Client: An aspartate lies beside a stretch of greasy helix residues on this target, a CBS domain-containing protein from Paenibacillus. My binder is a nanobody, numbered sequentially along its chain.

Target: MQIIEVMTRQVQTCQTSDPVEKAAKIMEQGNVGAVPIVDQAGRLTGIMTDRDIVLRGVAKNKDLRMTTCEELMTGEVKCCEPHTEIHEAANMLAQHQIRRLPVVDNQGRLVGICAIGDLAVRDIYINESGEALNQISKGSGTIQ

Starting nanobody: EVQLVESGGGLVQAGGSLRLSCVASGITFGNGLLAWYRQPPGNERDWVATIMSSRTYYADSVKGRFTVSRDNAKNTLYLQMNSLEPEDTATYYCWDARSNIWGQGTLVTVSS

A model of the two together, with the target as the first chain:
Amino acid sequence: MQIIEVMTRQVQTCQTSDPVEKAAKIMEQGNVGAVPIVDQAGRLTGIMTDRDIVLRGVAKNKDLRMTTCEELMTGEVKCCEPHTEIHEAANMLAQHQIRRLPVVDNQGRLVGICAIGDLAVRDIYINESGEALNQISKGSGTIQ
Amino acid sequence: EVQLVESGGGLVQAGGSLRLSCVASGITFGNGLLAWYRQPPGNERDWVATIMSSRTYYADSVKGRFTVSRDNAKNTLYLQMNSLEPEDTATYYCWDARSNIWGQGTLVTVSS
């Protein structure tokens, strides 16, 4: 089973020039801890996390309305391709201790996102040991 | 009109504990980004702790001693402060990122 079969296709994003406040609002409204950052062509250029906003923004007394996503985002983004097998994607989430994995096409354009919840529907869950288990588990520990 | 009101400050001996509260009116906190800051006498305002959704973050100087939490039923942000030190003496402020509103502050004095 490939990630394209389970991934979320309607993904809210920010551009590098958008204010960090926009990313924070997307996180609050969608109850998510990460927002993909894209360029004008839709190519994935980074990811904004709640940790980025807090430790690089709030903790540094930055004005979230005047600070851009490019200034605070994580530029080294863990992502996968639509044909990635779901157990491989689960291992990537566990290995990197992230809850959301952007899915990009062969041109680097964002085509979806895979969350732990998307994999849990398939009787797969992630634990800190990095092994996918064929058992539904609510409250599995992750970071991000 | 959005208002944030801090309470729970006071005089406490070193090693003691206090629990600060910040009650909001005019807005519902929800899963939004909320923070505690503090301003020691004669110094700049420093970040203390943040809660965003279910994740919490702390300044190194308070990690392990302070706990931030919220009660959405009471529309209240909390800061539990344990093992207080004289260096924790400051006016503590609540901040809401969505409204960009600060409270008026509550004074905490830790005596040796």

Consultant: That aspartate is the target's D50, and the greasy stretch includes V54, L55 and V58. All structures and binding effects here come from computed models of the interface, not from measurement. Each variant is compared with the baseline, the best design up to that point.

Client: The binder's L33, in CDR1, rests against the target's V58. What happens to binding with L33W?

Consultant: It probably deteriorates sharply. No reliable binding pose emerges, perhaps because the indole is too bulky for the space beside V58. Leucine stays.

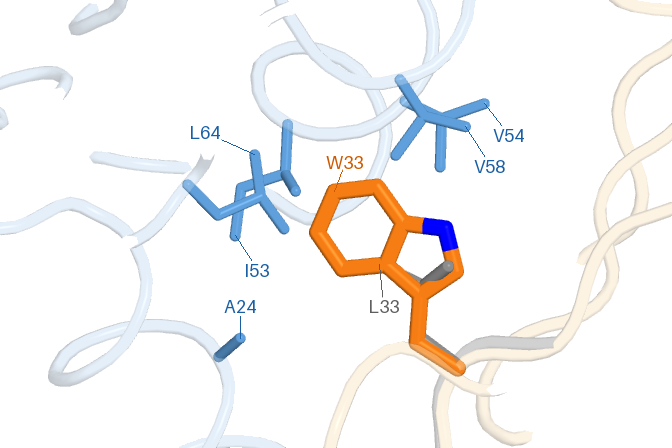
L33W is overlaid on the baseline pose near target V54 and V58, with the old side chain gray, the new one orange and target residues blue. The close-ups each come from a single predicted structure, whose polar contacts are dashed; a bond that most other predictions lack is treated as absent in the text.

Client: The binder's Y57, in CDR2, hydrogen-bonds to target D50 and the R51 backbone, and lies against both, plus V54 and L55. Its W95, in CDR3, touches V58. Say what Y57F with W95T does to the interaction.

Consultant: The pair is predicted to tighten it, and becomes the baseline. F57 still covers D50, R51 and V54, T95 makes no lasting contact, and the binder's R55 settles against D50. The hydroxyl and the indole seem dispensable, but neither substitution can be credited alone.

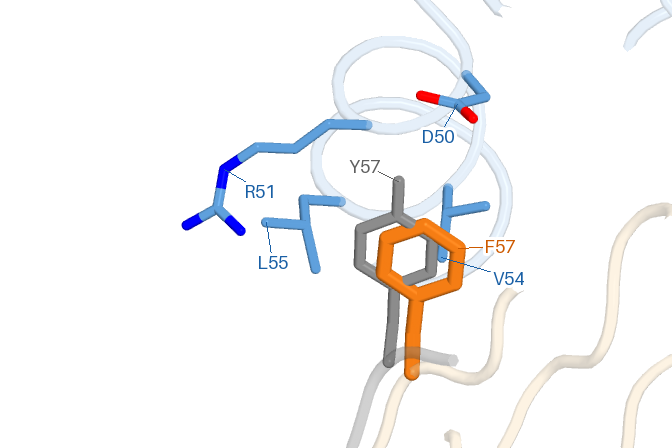
Y57F is shown with target D50, R51, V54 and L55.

Client: The binder's M52, in CDR2, nestles against target A24, M27 and D50. Verdict on M52V?

Consultant: Strongly detrimental in the prediction. Valine keeps only D50, although the binder's L33 picks up target I53 and its S53 hydrogen-bonds to target N31. A short, branched side chain probably cannot reach the nonpolar surface of A24 and M27, so methionine stays.

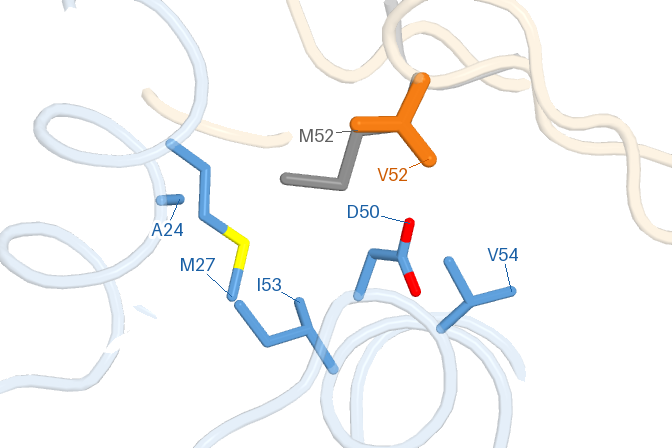
M52V is shown with target A24, M27, D50, I53 and V54.

Client: The binder's F57 covers target D50, R51 and V54, and its R98, in CDR3, forms a salt bridge with E28. If F57D and R98Y were made together, would binding suffer?

Consultant: Yes, it is expected to suffer badly, with no credible pose, so both are dropped. Aspartate would put a negative charge near D50, and tyrosine cannot form the salt bridge. Either could be responsible.

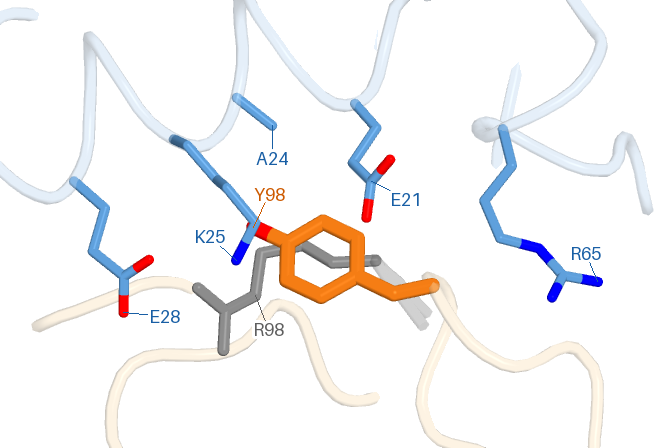
R98Y is shown with target E21, A24, K25, E28 and R65.

Client: What is the expected affinity change for L33N, replacing the binder's leucine against target V58?

Consultant: A large decrease, and the model finds no dependable pose. An amide is a poor partner for valine. Taken with the tryptophan result, this suggests the position needs both nonpolar character and moderate size.

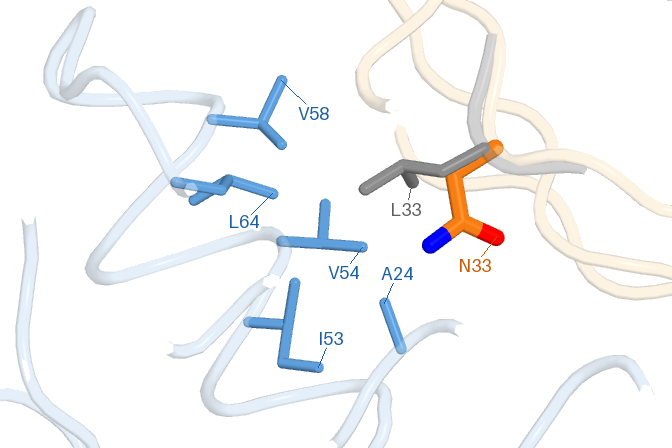
L33N is overlaid on the baseline pose near target A24, I53, V54, V58 and L64.

Client: The binder's A97, in CDR3, only grazes target V58 and L64. What happens to binding with A97N?

Consultant: It probably deteriorates a great deal, so alanine stays. Asparagine just brushes L64. So small a change in contacts explains little, though a larger, polar group may sit badly in these greasy surroundings.

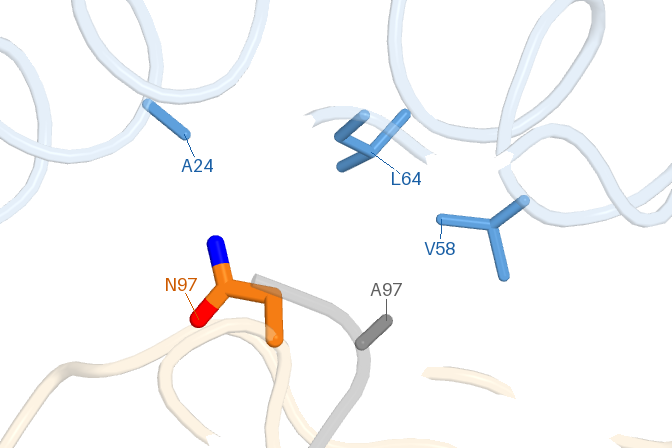
A97N is shown with target A24, V58 and L64.

Client: The binder's R55, in CDR2, leans on target D50 and forms a salt bridge with it. Say what R55K does to the interaction.

Consultant: Nothing notable; the modelled interaction holds, and the baseline keeps arginine. Lysine makes the same contacts, which suggests that a positive charge on a long side chain is enough.

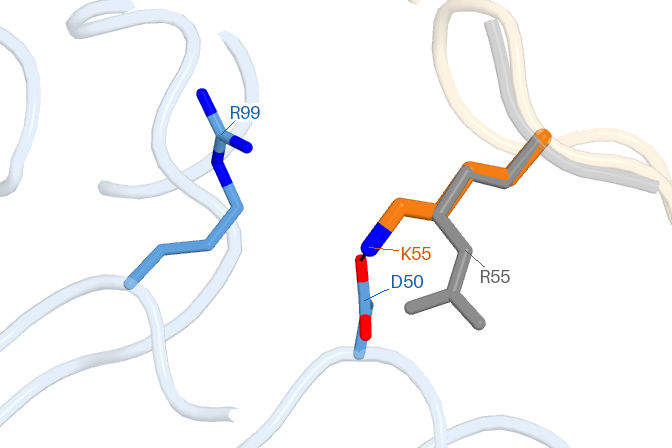
R55K is shown with target D50 and R99.

Client: Verdict on R55F, at that same binder position paired with target D50?

Consultant: Severely detrimental by the prediction, with no trustworthy pose. Phenylalanine offers a carboxylate no counter-charge, which is probably why it cannot stand in as lysine does.

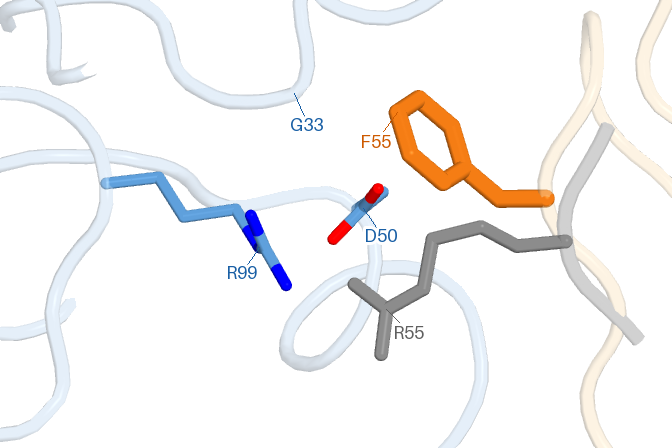
R55F is shown with target G33, D50 and R99.

Client: The binder's S53, in CDR2, scarcely reaches target E28 and N31. If S53G were made, would binding suffer?

Consultant: No, it is predicted to hold steady. Glycine makes no persistent contact, so the serine side chain seems to contribute little. The baseline is unchanged.

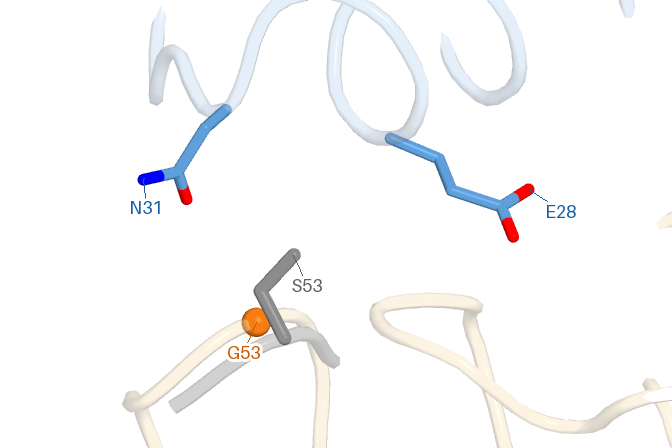
S53G is shown with target E28 and N31.

Client: What is the expected affinity change for S53Y, a big ring in place of that lightly engaged serine?

Consultant: None to speak of, and it is not adopted. Tyrosine lies against target M27 and D50 and hydrogen-bonds to D50, but the binder's M52 loses its own D50 contact. The gain and the loss may cancel.

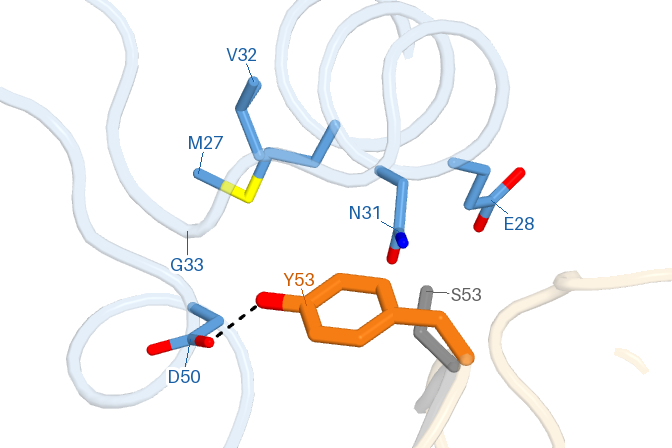
S53Y is shown with target M27, E28, N31, V32, G33 and D50.

Client: What happens to binding with S53T and R55T together, changing both that serine and the arginine paired with target D50?

Consultant: It probably deteriorates, so neither is kept. T53 skims target M27 and N31, while T55 hardly reaches D50. The missing salt bridge is the likelier cause, given the other variants at 55, but this pair does not isolate it.

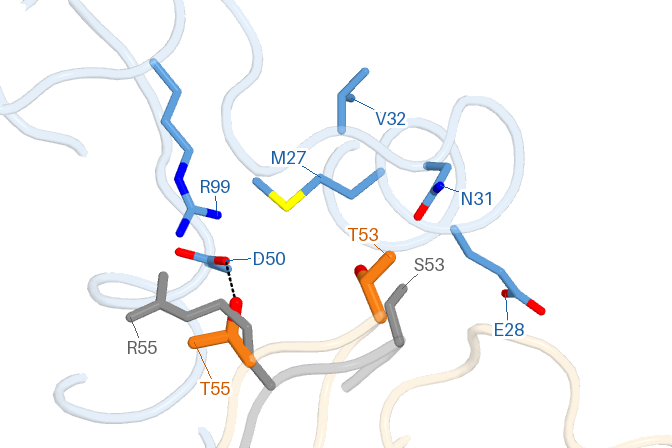
S53T and R55T are shown with target M27, E28, N31, V32, D50 and R99.

Client: The binder's F29, in CDR1, just brushes target E28. Say what F29Y does alongside R55K, which replaces the arginine bridging to D50.

Consultant: The predicted interaction holds, and the baseline stands. Y29 remains marginal and K55 keeps the salt bridge. The binder's M52 adds target V54, and its R98 adds E21 and K25, without evident benefit.

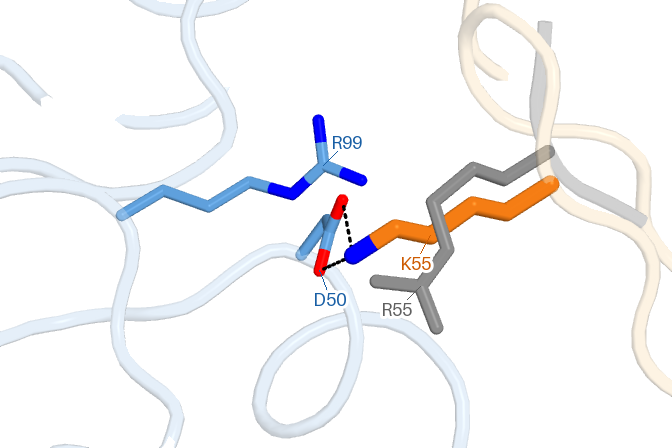
R55K is shown with target D50 and R99.

Client: Verdict on F29Y alone, at that glancing contact with target E28?

Consultant: Neutral in the model, so phenylalanine stays. The binder's N31 gains a hydrogen bond to the E28 backbone, and its M52 and R98 again reach V54 and E21. Tyrosine itself still hardly meets the target, which probably explains why its hydroxyl matters so little.

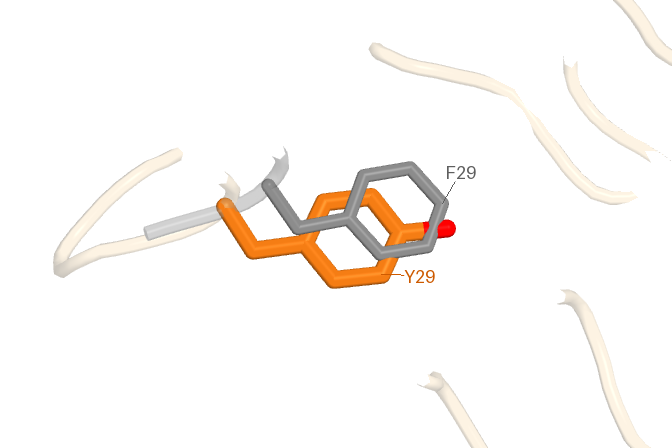
F29Y is shown with no target residue near enough to draw.

Client: If S53R replaced the binder's serine that skims target E28 and N31, would binding suffer?

Consultant: No, it is predicted to improve, and this becomes the baseline. Arginine lies along target N31 and V32, hydrogen-bonds to N31 and the V32 backbone, and forms a salt bridge with D50. Tyrosine also reaches D50 with no net gain, so the advantage probably comes from the positive charge and the hydrogen bonds to the loop.

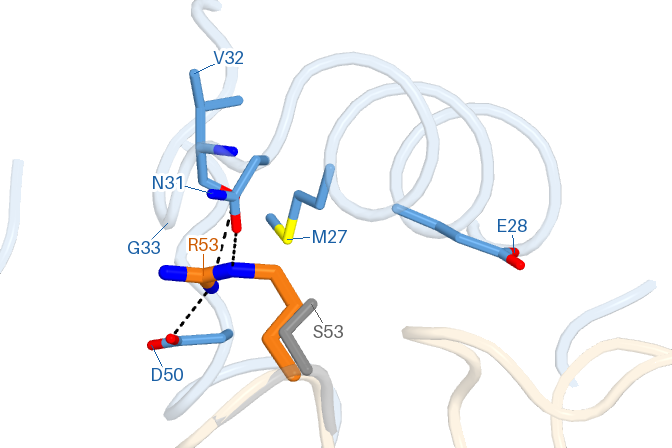
S53R is shown with target M27, E28, N31, V32, G33 and D50.

Client: The binder's R98 now runs along target A24 and K25 and pairs with E28. What is the expected affinity change for R98W?

Consultant: A decrease, so arginine stays. Tryptophan touches target E21, A24 and L64, but the salt bridge goes, and the binder's Y37, W47 and A97 all lose their packing against V58. The ring may shift the binder as well as removing a useful charge.

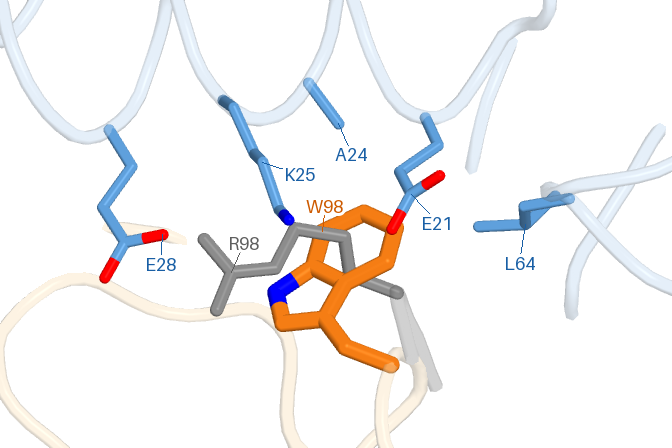
R98W is shown with target E21, A24, K25, E28 and L64.

Client: What happens to binding with M52F, where the binder's methionine meets target A24, M27 and D50?

Consultant: It probably improves, and M52F joins the baseline. Phenylalanine keeps all three partners, while the binder's R53 gains target M27 and its N100 gains R65. A rigid ring plausibly fills this spot better than flexible methionine, with the reach that valine lacks.

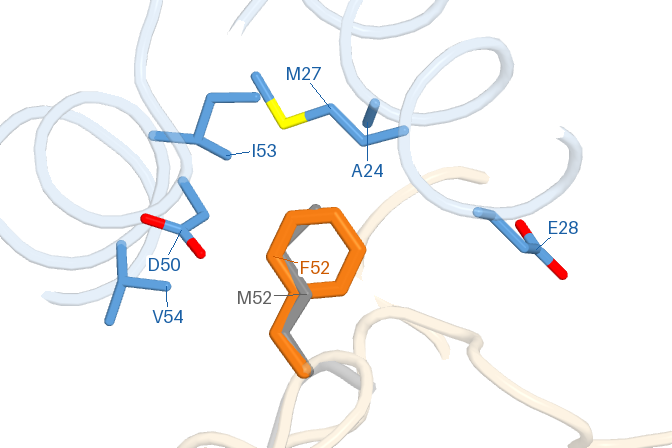
M52F is shown with target A24, M27, E28, D50, I53 and V54.

Client: The binder's L33 sits on target V58, and its R55 pairs with D50, close to the like-charged R51. Say what L33F with R55K does to the interaction.

Consultant: The pair is predicted to loosen it, and is dropped. K55 keeps the salt bridge, while F33 trades V58 for A24, M27, D50, I53 and V54. The binder's W47 gains V54 and its F52 swaps A24 for E28, but its N31 loses E28 and its R53 loses M27. Since R55K is neutral on an earlier baseline, the suspect is F33 crowding its neighbors, though that is not isolated here.

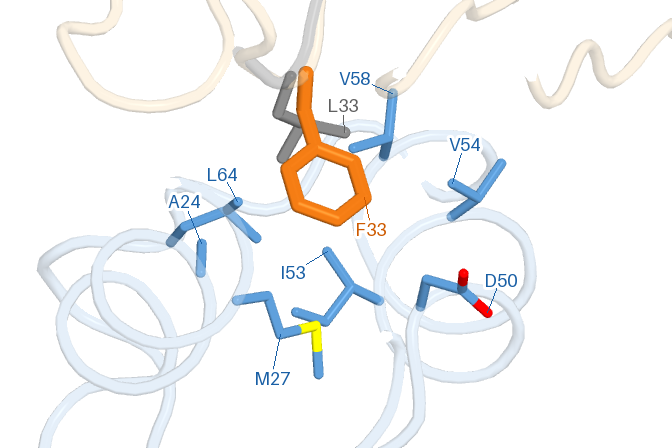
L33F is shown with target A24, M27, D50, I53, V54, V58 and L64.

Client: Verdict on F29Y on this baseline, where the binder's F29 still only grazes target E28?

Consultant: Neutral, as computed, and not carried forward. Y29 has no stable contact, although the binder's N31 hydrogen-bonds to the E28 backbone and its R98 moves against E28. Position 29 appears peripheral.

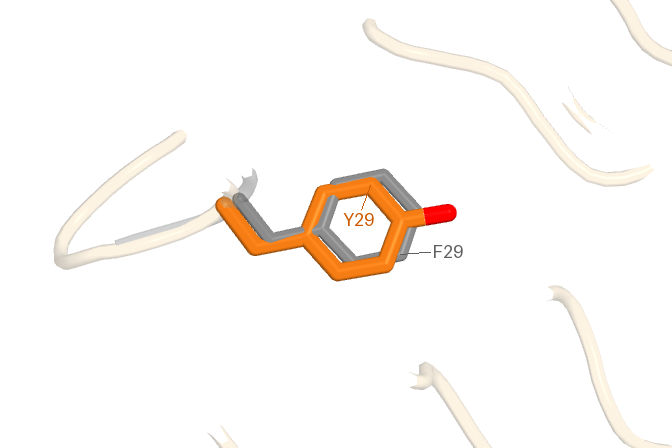
F29Y is shown without target residues, none being close enough to draw.

Client: Which design comes out best overall?

Consultant: The one carrying M52F, S53R, Y57F and W95T. It is predicted to bind far better than the starting nanobody, and its interface is modelled with confidence.

Final nanobody: EVQLVESGGGLVQAGGSLRLSCVASGITFGNGLLAWYRQPPGNERDWVATIFRSRTFYADSVKGRFTVSRDNAKNTLYLQMNSLEPEDTATYYCTDARSNIWGQGTLVTVSS

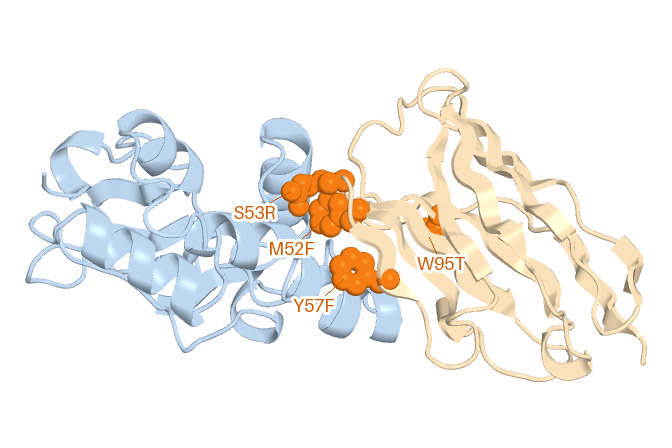
The whole final complex is shown with the target pale blue, the binder pale orange and the side chains that differ from the start as orange spheres.

Client: So what does this target want from a binder?

Consultant: The predictions favor positive charges for its acidic residues and well-fitted nonpolar groups for its helices. Target D50 takes arginine at binder position 53 and arginine or lysine at 55, while target E28 takes arginine at 98. Phenylalanine suits 52, against target A24 and M27, and serves at 57, against R51 and V54. Around target V58, the models favor leucine at 33 and alanine at 97, with framework Y37 and W47 completing the contact.

They disfavor bulky rings or an amide at 33, an amide at 97, a short side chain at 52, and giving up the charge at 55 or 98. Tyrosine at 29 makes little difference, and extra contacts do not by themselves bring better predicted binding.